A minibinder against a CBS domain-containing protein

The starting design was a 63-residue helical minibinder that rested its first and third helices against a largely helical, hydrophobic surface of a CBS domain-containing protein. All structures here were computed, and each outcome is a forecast about binding rather than a measurement.

Target sequence, possibly one domain of the protein: MRAGELAAPYPTVDLSTPVIDAARLMAAENLPGLIVVDGDRPVTILPGTQVLQLAVPGYCQDDPALARVIDERSADLFVRNLGDRTVAEALPQEHRDLPVLEPDATVLEIAAVMARSRSPLVAIAEHNGPLLGVITLDALLERVLA

Starting binder: SRVNRILERVREKLGDEEYERFMREYDKFLERTGLSREDADDEEPEFSFLIAIVFIAAFFLLN

The two are predicted to dock like this:
């Protein structure tokens, strides 16, 4: 079995997408991150932890008990601050490349790339081509143990 | 732990004899990275253990 057969649809956003919309998608789909595309080409990953760090003030991260006493209006302010940014603005200047493999990649090649990149996701696309799908570490485990 | 449940699935698929061979290679892999089986109960290193299982299981199970 090759990467093209293992790849599955995965939620994406583009660089101009408001970060608040990306955050809502991750929450609604219970995802740890999203694939960022430019047109239909995979570019990078937007980690959920990066979005969270932008939305939550440092003092709440230092003392989570403060979040329990913050009323709903204060929480709306955190979300509003986030909503002025795009995905492009939320990405770190020096971000890890999203690993991309071609549809003929083997299971061992996929696992090797996941290990090297320390990424639980690999995008599948032809060279400079559109995103065909994503392989997760969980999907890879299930395939090997099927 | 999740890692332990996945190793149980490996054993069921391979049978006891091949599983012993698998576990020897798995232990060698862990030693090279400074890990032990007991570390698999920690949530932070789970990725490393799952990748190790995939690499080694691919040799044993996929043709």
């Amino acid at each position: 079995m090759r990467a093209g057969e293992l790849a599955a649809p995965y939620p994406t956003v583009d660089l101009s997408t408001p970060v608040i919309d990306a955050a809502r998608l991750m929450a609604a789909e219970n995802l740890p991150g999203l694939i960022v595309v430019d047109g239909d080409r995979p570019v990078t990953i937007l980690p959920g932890t990066q979005v969270l760090q932008l939305a939550v003030p440092g003092y709440c991260q230092d003392d989570p008990a403060l979040a329990r006493v913050i009323d709903e209006r204060s929480a709306d302010l955190f979300v509003r601050n986030l909503g002025d940014r795009t995905v492009a603005e939320a990405l770190p200047q020096e971000h890890r490349d999203l690993p991309v493999l071609e549809p003929d990649a083997t299971v061992l090649e996929i696992a090797a790339v996941m290990a090297r990149s320390r990424s639980p996701l690999v995008a599948i696309a032809e060279h400079n081509g559109p995103l065909l799908g994503v392989i997760t570490l969980d999907a890879l485990l299930e395939r090997v143990l099927a | 732990s999740r890692v332990n449940r996945i190793l149980e699935r490996v054993r069921e698929k391979l049978g006891d004899e091949e599983y012993e061979r698998f576990m020897r290679e798995y232990d060698k892999f862990l030693e090279r990275t400074g890990l032990s089986r007991e570390d698999a109960d920690d949530e932070e290193p789970e990725f490393s253990f799952l990748i190790a299982i995939v690499f080694i299981a691919a040799f044993f199970l996929l043709n």

The binder's third helix laid a row of nonpolar side chains, from Phe47 to Leu61, across target residues including Leu108, Met114, Leu137 and Leu141. Its first helix followed the target's C-terminal end, where binder Arg2 and Arg9 formed salt bridges with target Asp138 and Glu142.

The first candidate combined F47R and L50V. Binder Phe47 had packed against target Met114, Arg118, Ser119, Pro120 and Leu137, and Leu50 against Leu137 and Leu141. It scored far below the start, with no reliable pose. Placing a positive charge near target Arg118 while shortening a neighbouring hydrophobic side chain probably undermined this patch.

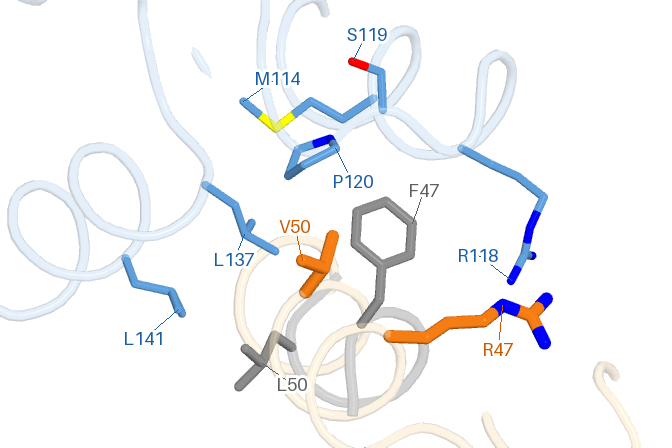
F47R and L50V laid onto the earlier pose near target Arg118, Leu137 and Leu141, with old side chains gray, new ones orange and target residues blue. Dashes in these pictures mark polar contacts in a single prediction; the text goes by what most predictions agree on, which may be fewer bonds.

Next came K13W and F55V. Binder Lys13 had leaned on target Leu145 and hydrogen-bonded to the backbone of Ala146, while Phe55 covered Leu108, Ala111 and Ala112. By the model, this candidate was far less likely to bind, and its placement was uncertain. Losing lysine's flexible hydrogen-bond donor or much of the bulk at 55 could have been responsible.

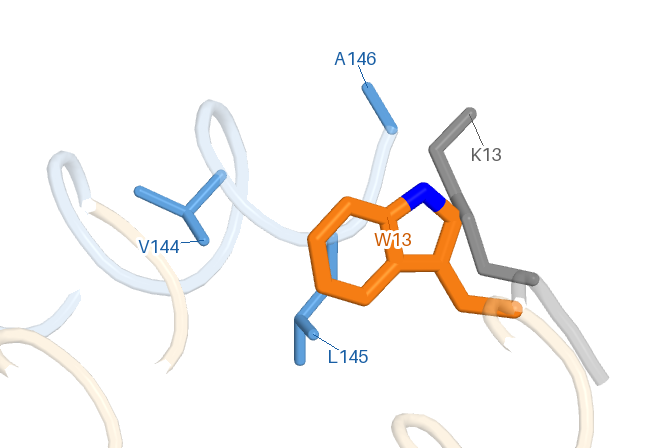
K13W beside target Val144, Leu145 and Ala146.

F59W and L62K altered the binder's tail, where Phe59 touched target Leu108 and Leu62 touched Val107. The pair scored far below the start and gave no dependable complex. A larger ring and a charged side chain may both be awkward on this nonpolar edge.

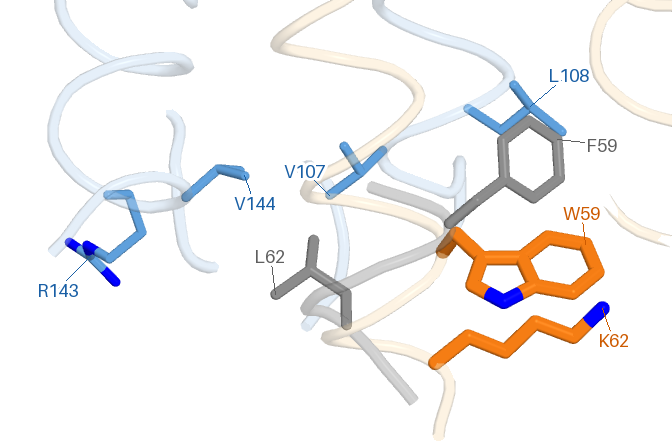
L62K and F59W near target Val107 and Leu108.

Another candidate carried I6V, L50M and I51T. Binder Ile6 had contacted target Leu141, Leu50 both Leu137 and Leu141, and Ile51 Met114 and Leu137. It scored below the start, again without a clear pose. Threonine's hydroxyl may have been costly to bury, though its effect could not be separated from the others.

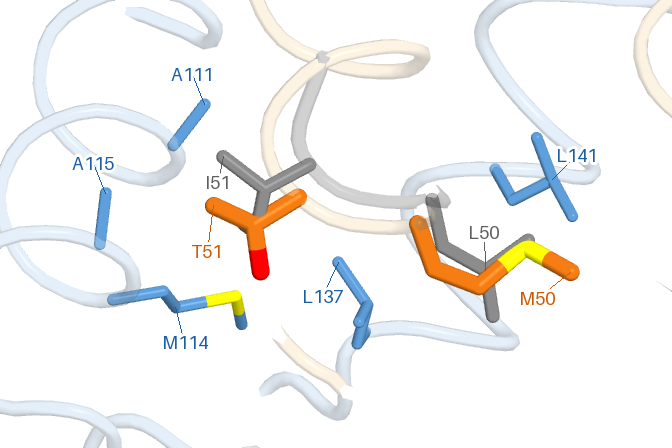
I51T and L50M facing target Met114, Leu137 and Leu141.

E12G replaced a binder glutamate with no steady target contact, and F55I replaced the ring over target Leu108, Ala111 and Ala112. The model judged this candidate more likely to bind, making it the best design so far, and both changes were carried forward. Ile55 kept Leu108 and Ala111, Gly12 made no lasting contact, and binder Ala58 lost its packing on Leu108. A compact aliphatic side chain may suit this surface, but the contacts alone did not explain the gain.

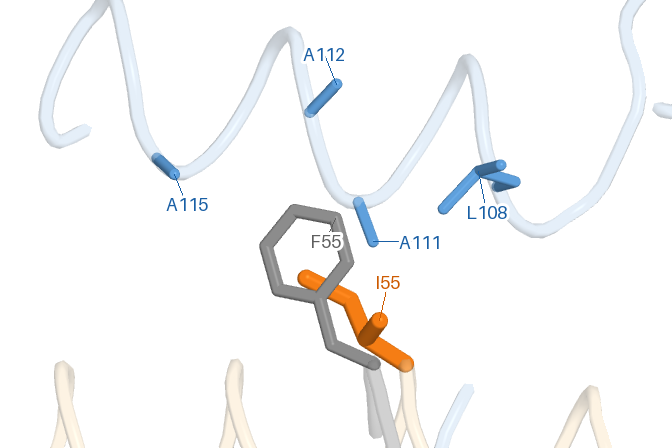
F55I against target Leu108, Ala111 and Ala112.

On that background came R2F, S48E and L61A. Binder Arg2 had paired with target Asp138, Ser48 had grazed Arg118, and Leu61 had brushed Val144 and Leu145. The candidate scored below the best design so far. The binder shifted, none of the new side chains held a steady contact, and packing on target Met114, Leu137 and Met1 thinned. Removing the Arg2 salt bridge may have let it slide.

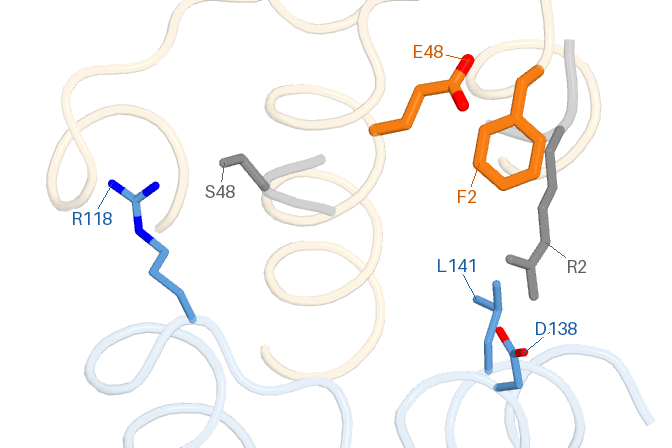
R2F and S48E near target Asp138 and Arg118.

R9V and A58L followed. Binder Arg9 had bridged to target Glu142 and rested on Leu145, whereas Ala58 only just reached Val107 and Val144. This candidate was predicted to be less likely to bind. Val9 retained only Leu145, and Leu58 packed against Val107, Leu108 and Val144. Binder Ile51 traded Leu137 for Ala111 and Ala115, while Ile55 lost Ala111 and Leu62 lost Met1. The added packing apparently did not repay these losses and the missing salt bridge.

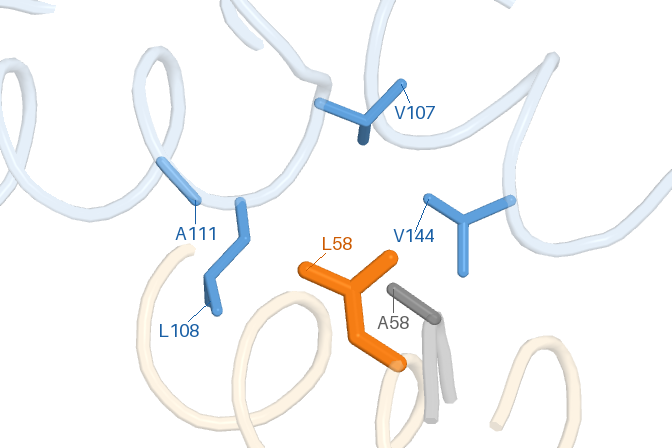
A58L among target Val107, Leu108 and Val144.

S48Y and I51F put aromatic rings where the binder's serine had skimmed target Arg118 and its isoleucine had met Met114 and Leu137. The result fell far below the best design so far, with no trustworthy pose. Crowding against the target helix was a plausible cause.

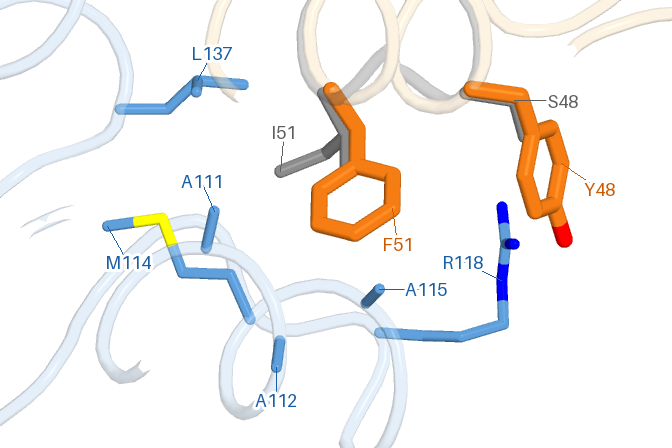
I51F and S48Y laid onto the earlier pose near target Met114, Arg118 and Leu137.

R2M and K13E replaced the binder's partners for target Asp138 and for Leu145 and Ala146. The model rated binding far less likely and could not place the binder with confidence. Methionine cannot form a salt bridge, and glutamate cannot normally donate lysine's hydrogen bond, so the first helix probably lost polar anchors at both ends.

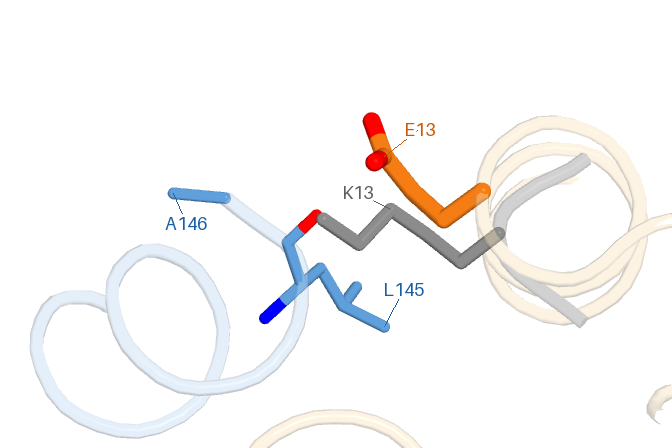
K13E next to target Leu145 and Ala146.

I51V, I53T and A58D were then tried together. Binder Ile51 had packed on target Met114 and Leu137, Ile53 had lightly touched Leu141, and Ala58 lay close to Val107 and Val144. The candidate scored far below the best design so far, and its pose was unresolved. Aspartate was a likely culprit, being poor in helices and expensive to bury between valines.

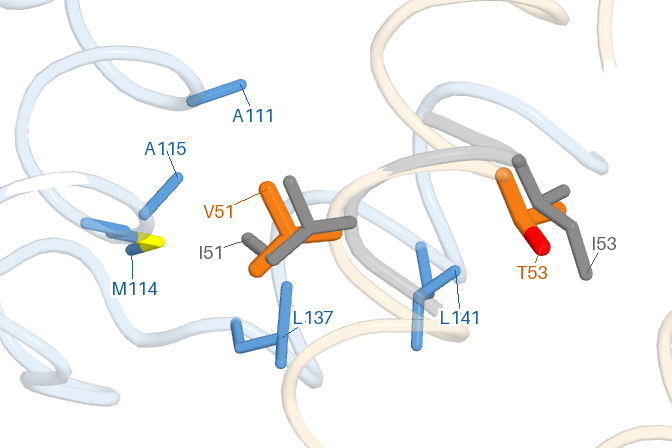
I51V and I53T near target Met114, Leu137 and Leu141.

K13F and A58S changed the binder lysine at target Leu145 and Ala146 and the alanine beside Val107 and Val144. Predicted binding was far less likely, and no convincing complex emerged. Phenylalanine could not supply the hydrogen bond, and serine brought polarity to a greasy spot, so either might have hurt.

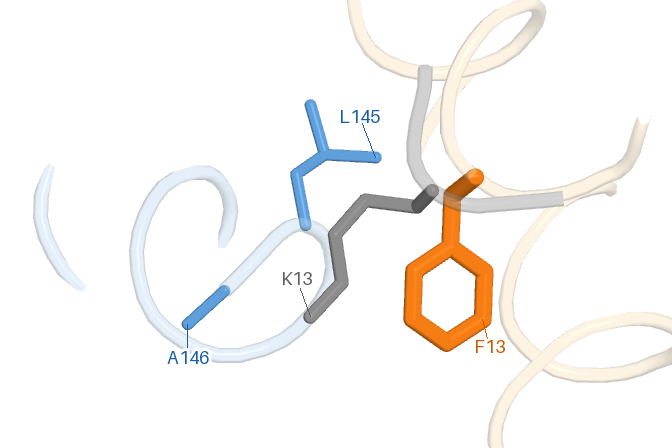
K13F alongside target Leu145 and Ala146.

K13N was paired with I51F, changing that same lysine and the binder isoleucine on target Met114 and Leu137. This candidate scored far below the best design so far and lacked a credible pose. Asparagine may be too short to reach Ala146, and the ring at 51 may again have been too large.

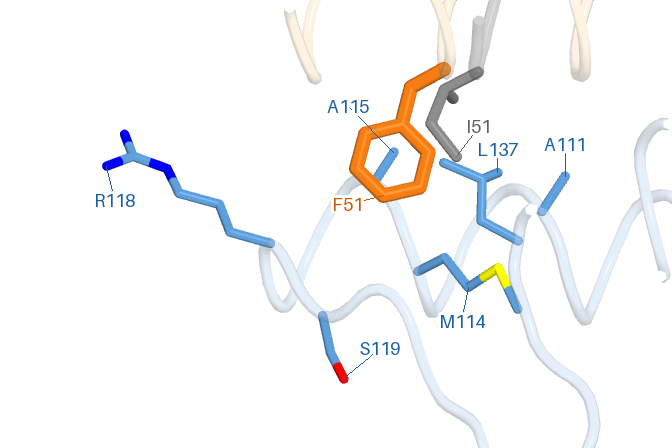
I51F near target Met114, Ala115 and Leu137.

K13M and L61I came next, at the binder's contact with target Leu145 and Ala146 and its slight touch on Val144 and Leu145. By the model, binding was far less likely, with the binder's position left in doubt. Methionine resembles lysine in shape but lacks its amino group, which suggested that nonpolar packing at 13 was not enough.

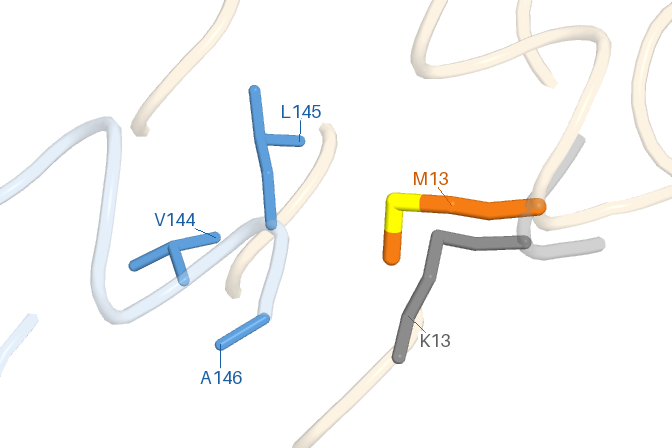
K13M beside target Val144, Leu145 and Ala146.

A further candidate joined I6L, S48E and I51V. Binder Ile6 had by now only grazed target Leu141 and Leu145, Ser48 had brushed Arg118, and Ile51 had packed on Met114 and Leu137. It scored above the best design so far, and all three changes were kept. Leu6 packed on both leucines, Glu48 formed a salt bridge with Arg118, and Val51 sat against Ala115 and Leu137. Binder Val10, Ile53 and Val54 gained Leu145, Leu141 and Val144 respectively, although Phe47 lost Met114. The smaller valine and the new charge pair may have let the helices settle closer. S48E and I51V had each appeared in a lower-scoring candidate, showing how much accompanying changes can matter.

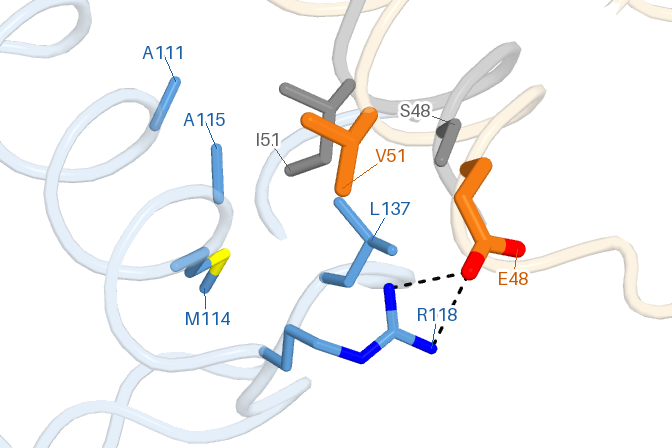
I51V and S48E facing target Ala115, Arg118 and Leu137.

V54L and F59M were made on this new design, in which binder Val54 touched target Leu140, Leu141 and Val144, and Phe59 touched Leu108. The candidate was more likely to bind, by the model, and both changes were carried forward. Leu54 kept the old contacts and extended to Ala111 and Leu137, while Met59 stayed on Leu108. Binder Leu6 and Ile53 lost their packing on Leu141. Leucine probably filled the space between the target's helices more completely, although Met59 may have contributed.

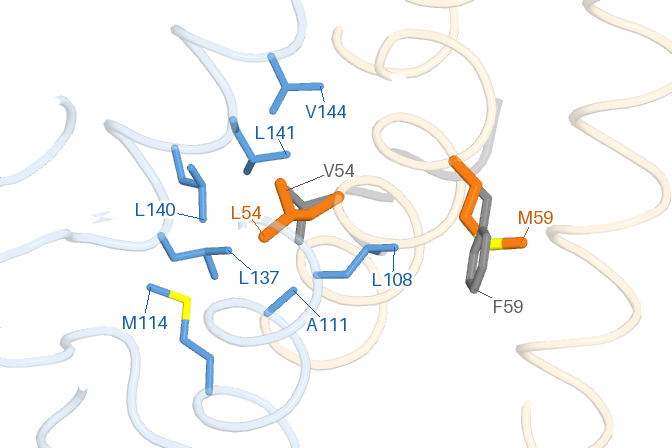
V54L and F59M against target Leu108, Ala111, Leu137 and Leu140.

E48D shortened the binder's partner for target Arg118, and L61I reshaped a side chain that skimmed Val144 and Leu145. The candidate scored about level with the best design so far and was not adopted. Asp48 preserved the salt bridge and Ile61 remained peripheral, though Leu54 lost Val144. Both changes conserved the chemistry, which likely explained the tie. This tolerance also pointed toward K13M as the main problem in its earlier pairing with L61I.

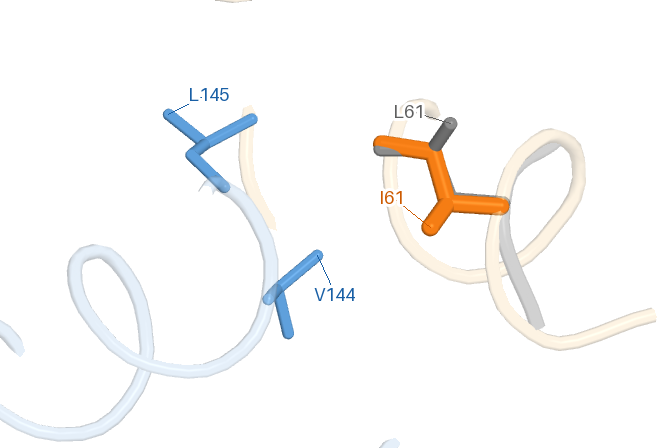
L61I near target Val144 and Leu145.

R2E, F47H and L54K replaced the binder's arginine at target Asp138, its ring on Arg118, Ser119, Pro120 and Leu137, and its leucine between the target's helices. The candidate scored far below the best design so far and had no reliable placement. Glutamate would be expected to repel Asp138, histidine is more polar than phenylalanine, and lysine would bury a charge among leucines.

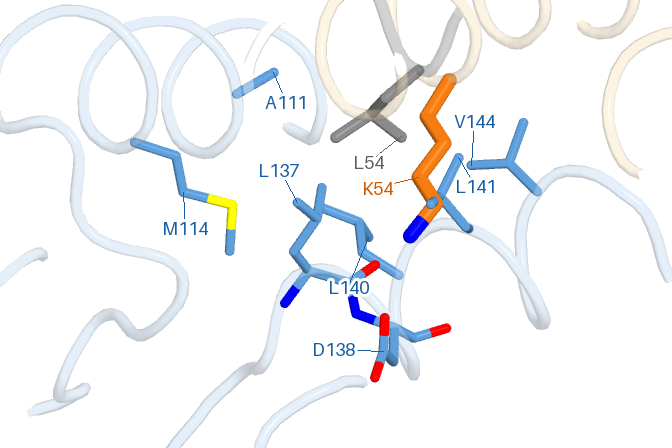
L54K laid onto the earlier pose among target Ala111, Leu137, Leu140 and Leu141.

K13R, F47Y and E48V changed the binder's lysine at target Leu145 and Ala146, its ring beside Pro120, and its glutamate paired with Arg118. The model made this candidate far less likely to bind. Arg13 hydrogen-bonded to the backbone of Val144 and Ala146 but no longer packed on Leu145. Tyr47 kept the ring's contacts and added hydrogen bonds to the backbone of Met114 and Ser119, while Val48 had no steady partner. The new hydrogen bonds may not have offset the lost salt bridge and packing, though the contacts did not fully explain so large a drop.

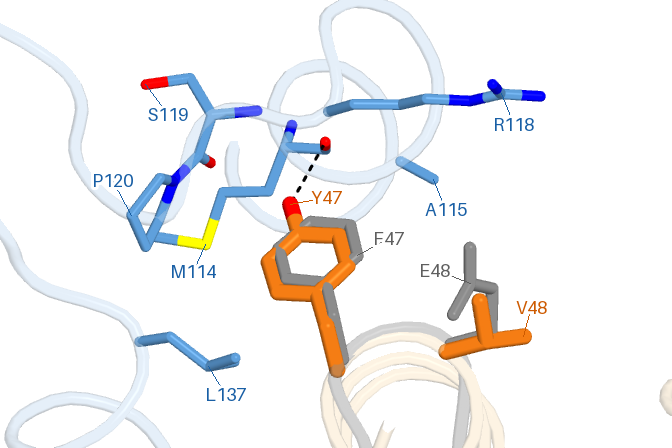
F47Y and E48V near target Met114, Arg118, Ser119 and Pro120.

The best design overall carried I6L, E12G, S48E, I51V, V54L, F55I and F59M. It scored far above the start, and its predicted interface was confident.

Final binder: SRVNRLLERVRGKLGDEEYERFMREYDKFLERTGLSREDADDEEPEFEFLVAILIIAAMFLLN

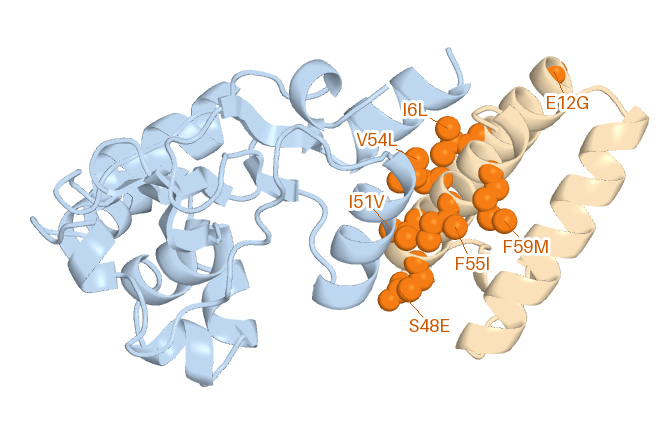
The final complex, with the target pale blue, the binder pale orange and side chains that differ from the start as orange spheres.

For this target, the predictions favored a hydrophobic third helix with carefully sized side chains: phenylalanine at binder position 47 beside target Pro120, leucines at 50 and 54 over Leu137 and Leu141, a small valine at 51, and nonpolar residues at 55, 58, 59 and 62 toward Val107, Leu108 and Ala111. Around that core they favored Arg2 and Arg9 opposite target Asp138 and Glu142, and an acidic residue at 48 opposite Arg118. They also favored Lys13 at the target's C-terminal end, since every candidate replacing it fared far worse. Because changes always came in groups, these individual preferences remain inferences. The predictions argued against burying charged or polar groups in the core, placing an aromatic ring at 51, and giving up the salt bridges at the rim.